Engineer: The target is an HNH endonuclease from Cyanophyceae, possibly just one domain of it: MGRHPQVNQRVVLLLKRQKGICPFCRLFFRDRDLLEIDHIIPRSQGGLDEFKNLQLLHRHCHDAKSAKDSR

The starting binder is a nanobody, numbered sequentially along its chain: QVQLVESGGGLVQAGGSLRLSCAASGITFSIIAMGWYRQAPGKERELVAGIVISNGRTYYADSVKGRFTISRDNAKNTVYLQMNSLKPEDTAVYYCAAVVNRSVLALYWGQGTQVTVSS

Where does it sit?

Analyst: Its CDR1 and CDR2 face the target helix carrying N8 and V12, while CDR3 runs along the target's loop and strand from F29 to L35. Framework residues contact both regions. Every structure and outcome here is a model's prediction, with no experimental test behind it.

Engineer: Binder L105, in CDR3, packs against target V11, L35 and I37 and shares a backbone hydrogen bond with L35. What does L105F do?

Analyst: Predicted affinity stays about the same, so the parent sequence, meaning the best design so far, stands. The ring adds target V7, but binder Y59 loses its hydrogen bond to target Q9, which may offset the gain.

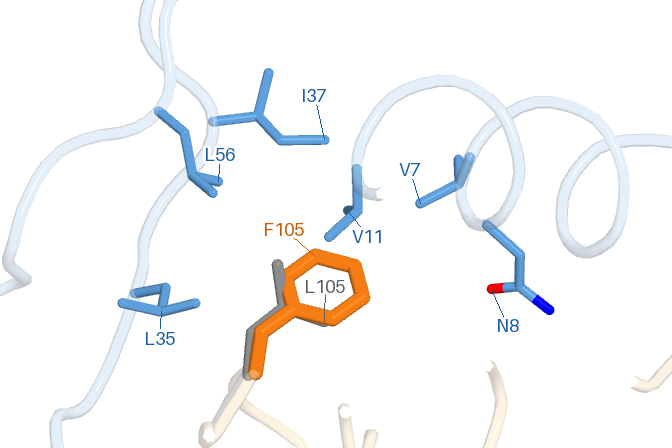
L105F beside target V7, V11, L35 and I37, with the old side chain gray, the new one orange and target residues blue. Dashes in these pictures mark polar contacts in a single prediction; only those that persist from model to model count as bonds in the text.

Engineer: What about F29S with L107A? Binder F29 has no steady target contact. L107 rests on the target's own F29 and L35, with backbone bonds to R32 and D33.

Analyst: This mutant is expected to reduce affinity sharply, and no reliable pose emerges. Alanine may leave a hydrophobic gap, or serine may unsettle CDR1, but the effects can't be separated.

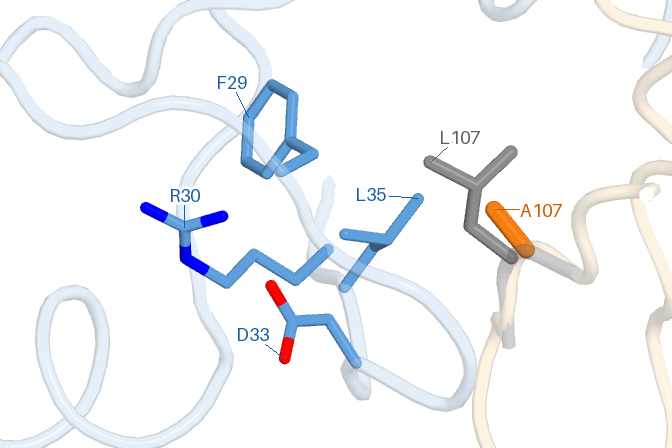
L107A laid onto the parent's pose, near target F29, R30, D33 and L35.

Engineer: Suppose L107F comes with Y59W. Binder Y59, in CDR2, hydrogen-bonds to target Q9 and touches V12 and L13.

Analyst: Little change in affinity is expected. F107 adds target L15, while W59 lies against V12 and K16 without the Q9 bond. Gains and losses seem to balance.

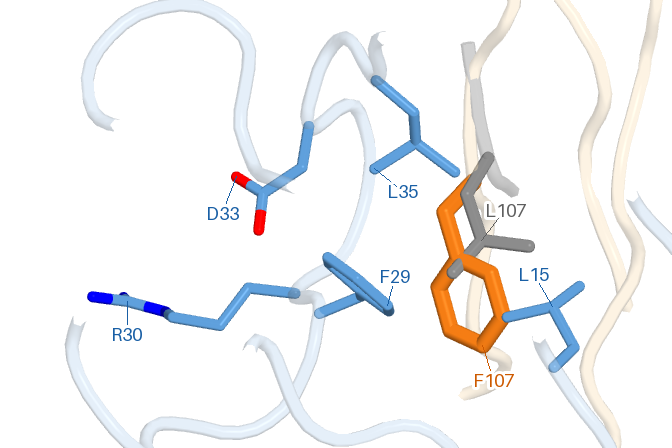
L107F among target L15, F29 and L35.

Engineer: And L105F with A106M? Binder A106 only grazes target D33 and L34.

Analyst: The pair should leave affinity much as it is. F105 again reaches target V7 and M106 meets R32 and L34, but binder L107 slips off target L35, perhaps cancelling any benefit.

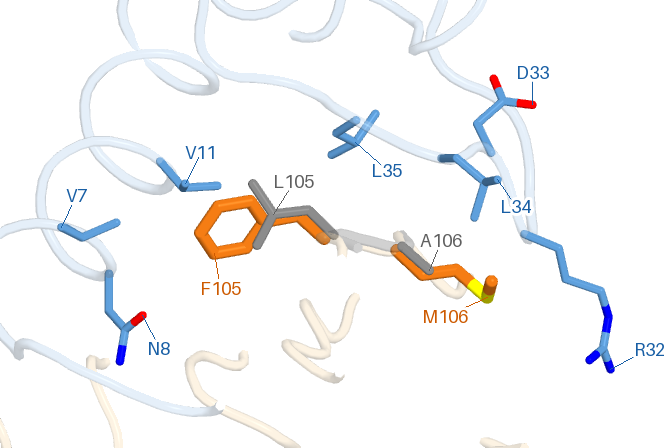
L105F and A106M with target V7, V11, R32, L34 and L35.

Engineer: In CDR2, G50 has no stable contact and S54 hydrogen-bonds to target N8. How do G50Y and S54L fare together?

Analyst: A large drop in affinity is expected, with no trustworthy pose. Leucine cannot make serine's side-chain bond, and tyrosine may not fit in glycine's space. Either could be responsible.

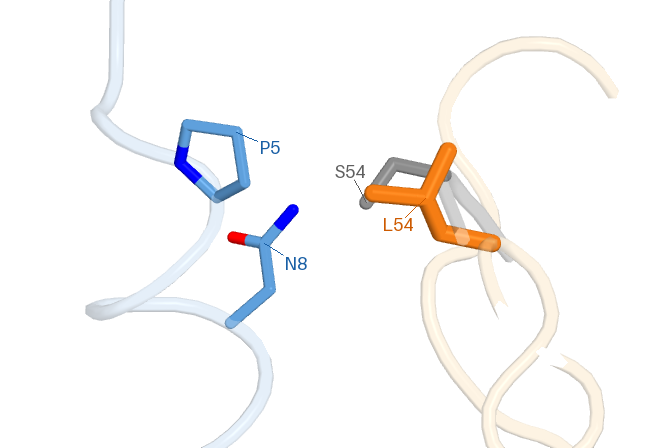
S54L near target P5 and N8.

Engineer: Binder V104 leans on target L34 and R59. What happens with V104R?

Analyst: Affinity is predicted to hold steady. The arginine leaves L34 and lies against R59 despite their like charges, possibly because solvent screens the repulsion.

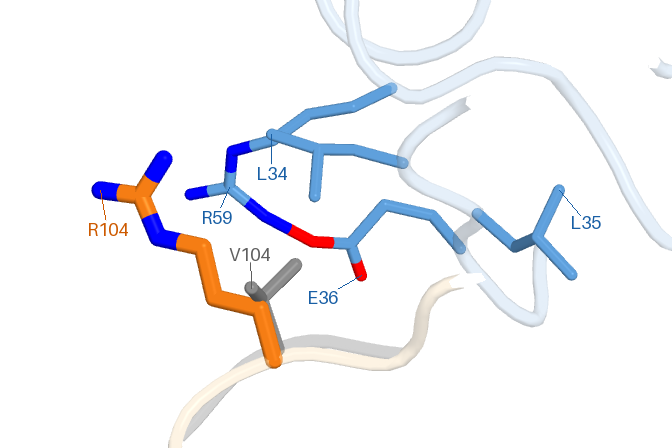
V104R beside target L34, E36 and R59.

Engineer: And V104Y, replacing that same valine?

Analyst: Again, no real shift in affinity is expected. Tyrosine touches only target R59, suggesting that valine's contact with L34 contributes little.

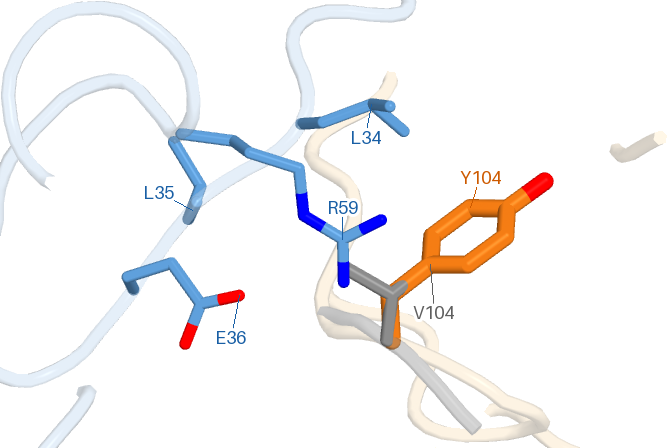
V104Y beside target L34, E36 and R59.

Engineer: What about L107M, where leucine sits on target F29 and L35?

Analyst: It is expected to enhance affinity, and this mutant becomes the parent sequence. Methionine keeps the backbone bonds and packs against target L15 and L35, though no longer F29. Phenylalanine also reached L15, alongside Y59W and without benefit, so methionine's flexibility may give the better fit.

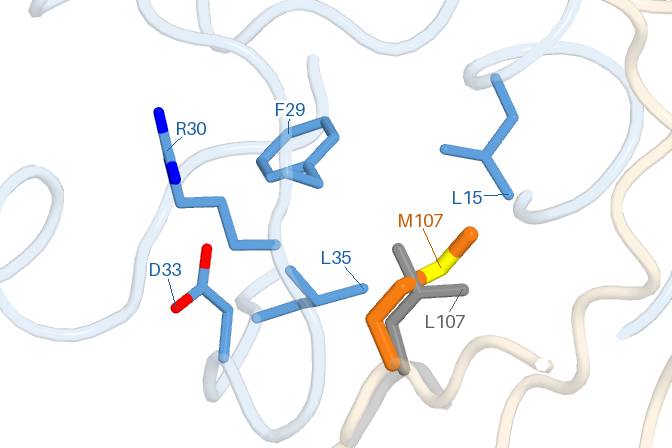
L107M among target L15, F29 and L35.

Engineer: With that methionine on target L15 and L35, what does M107S do?

Analyst: Predicted affinity falls steeply and the pose becomes uncertain, so methionine stays. Serine could still make the backbone bonds, which suggests that they need a sizeable hydrophobic side chain anchoring them. The mutant containing L107A fits that reading.

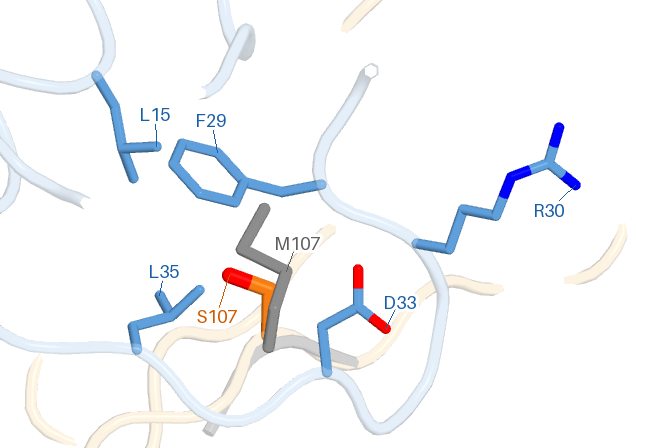
M107S laid onto the parent's pose, near target L15, F29 and L35.

Engineer: In this parent sequence, L105 touches target L35 and I37. How about L105M?

Analyst: The expected effect on affinity is negligible. Methionine trades target I37 for V11 and keeps the backbone bond to L35. This patch seems to accept several hydrophobic shapes.

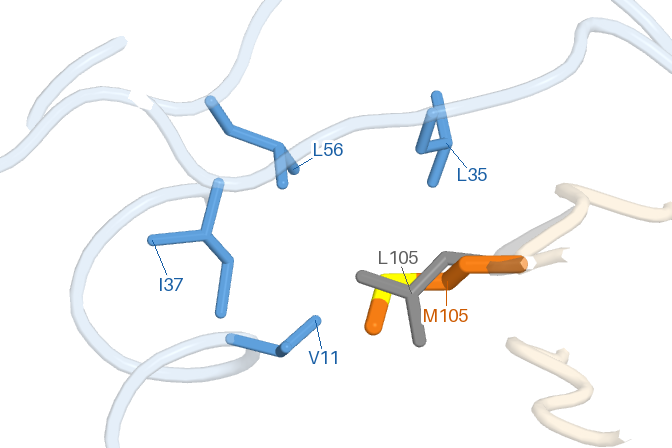
L105M with target V11, L35 and I37.

Engineer: Binder I32, in CDR1, packs against target N8. What follows from I32T?

Analyst: It is expected to reduce affinity greatly, leaving no dependable pose. Threonine is also branched, but smaller and more polar. Isoleucine's nonpolar bulk may seat CDR1 against the helix, although its modest contact doesn't fully explain so large an effect.

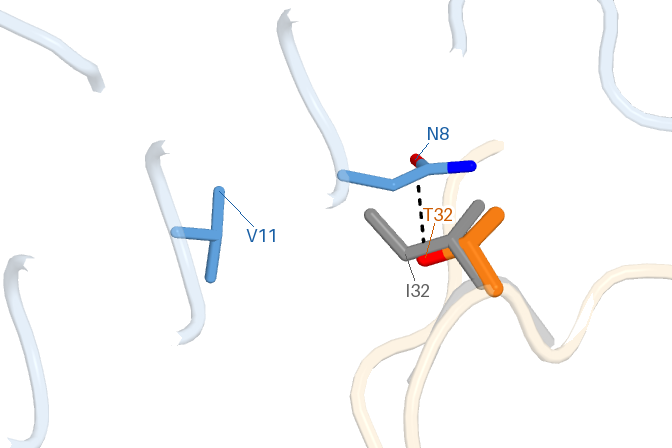
I32T near target N8 and V11.

Engineer: Take A106I, at the alanine that brushes target D33 and L34.

Analyst: This mutation is expected to enhance affinity and joins M107 in the parent sequence. Isoleucine packs against target R32 and L34. Methionine reached both without a gain when paired with L105F, so shape may matter: a residue branched near the backbone favors the extended conformation suited to pairing with a strand.

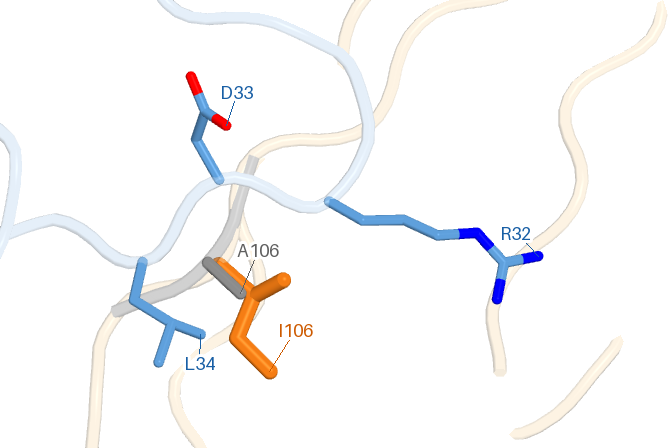
A106I beside target R32, D33 and L34.

Engineer: Binder I51, in CDR2, hardly reaches target V12. What about I51K?

Analyst: Predicted affinity scarcely moves. Lysine finds no steady partner, so it probably points away from the target. Elsewhere, binder S54 regains its bond to target N8, while M107 loses target L15.

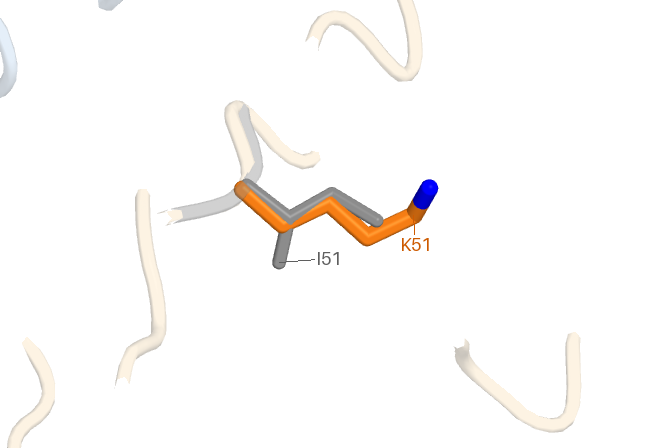
I51K, with no target residue close enough to draw.

Engineer: Binder Y108 lies against target R32. What does Y108W bring?

Analyst: An expected reduction in affinity. Tryptophan still touches R32, but binder M107 loses target L15. The larger ring may nudge its neighbor, though I51K lost that contact without penalty, so the explanation is incomplete.

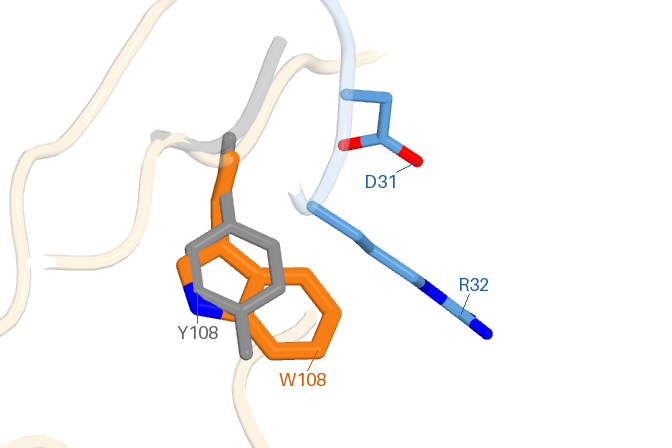
Y108W beside target D31 and R32.

Engineer: What about R102A with L105F? Binder R102 has no lasting contact, and L105 here touches target V11, L35 and I37.

Analyst: Together they are expected to enhance affinity, and both enter the parent sequence. A102 touches nothing steadily, while F105 covers target V7, N8, V11 and L35. Binder N101 gains a hydrogen bond to target N8, A33 meets V12 and Y59 meets K16, as binder V52 leaves the helix. Removing arginine may let CDR3 settle differently. However, L105F was neutral alone in an earlier parent and R102A never appears alone, so neither can take the credit.

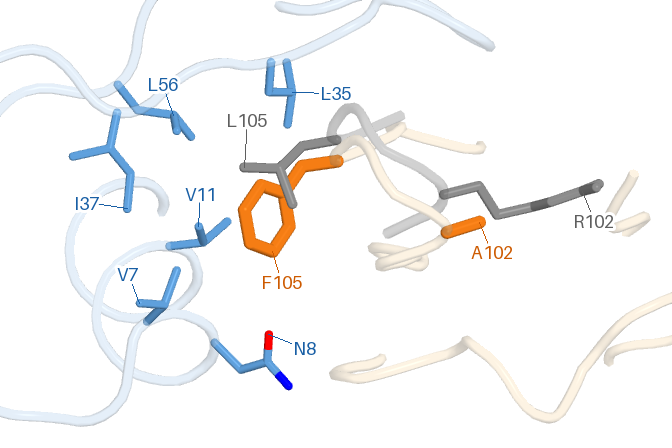
L105F and R102A, with target V7, N8, V11 and L35.

Engineer: Binder S54 now has no steady contact. What does S54K do?

Analyst: It is expected to reduce affinity, so serine stays. Lysine makes no stable contact either, and the N101 bond to target N8 and the A33 contact with V12 disappear, despite new packing elsewhere. Added positive charge may be unwelcome near this basic target, but the cause is unclear.

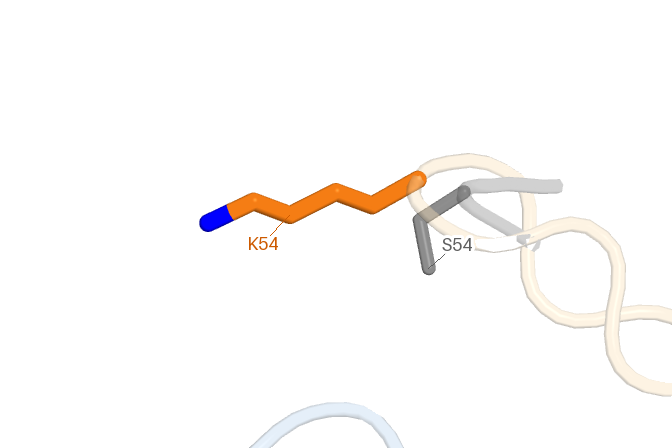
S54K, with no target residue close enough to draw.

Engineer: And S103N, at a CDR3 serine with no regular target partner?

Analyst: Affinity is expected to be essentially unchanged. Asparagine finds no partner either, so this polar swap probably faces solvent.

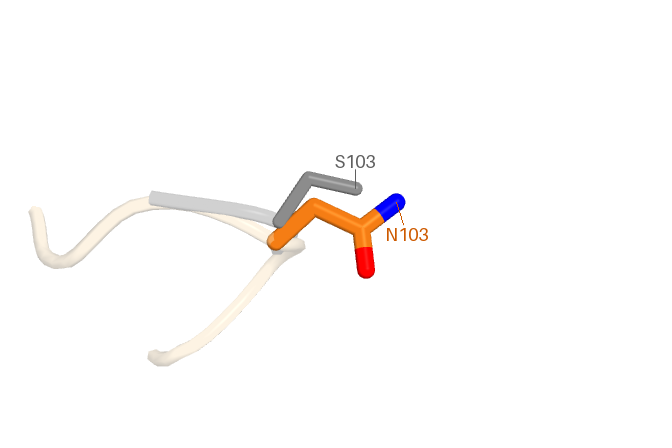
S103N, with no target residue close enough to draw.

Engineer: Which design is best overall?

Analyst: The one carrying R102A, L105F, A106I and M107 from the L107M mutation. It has a confidently modelled interface and is expected to enhance affinity greatly over the start: QVQLVESGGGLVQAGGSLRLSCAASGITFSIIAMGWYRQAPGKERELVAGIVISNGRTYYADSVKGRFTISRDNAKNTVYLQMNSLKPEDTAVYYCAAVVNASVFIMYWGQGTQVTVSS

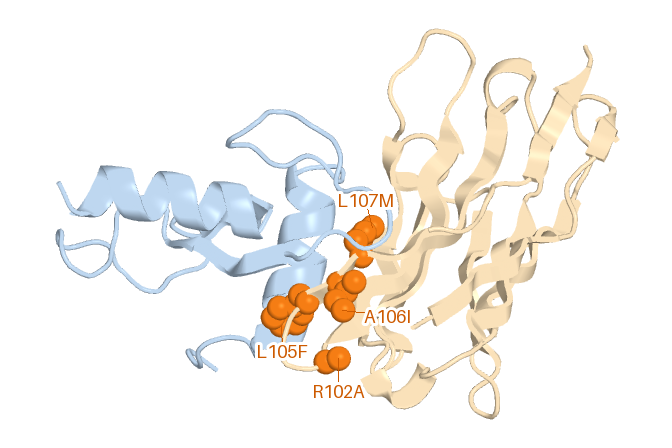
The final complex, with the target pale blue, the binder pale orange and side chains that differ from the start as orange spheres.

Engineer: So what does this target want from a binder?

Analyst: The predictions favor a hydrophobic CDR3 stretch whose backbone bonds to target R32, D33 and L35. Binder position 107 does best with methionine against target L15, F29 and L35, and 106 with isoleucine against R32 and L34. Position 105 accepts leucine, methionine or phenylalanine, the last favored together with A102. Tyrosine suits 108, and W109 holds the target loop from F29 to D31. On the target helix, binder I32 and N101 meet N8, while A33 and Y59 cover V12.

Binder positions 51, 103 and 104 tolerate the changes tried. The predictions argue against a small residue at 107, threonine at 32, tryptophan at 108, lysine at 54, and G50Y combined with S54L.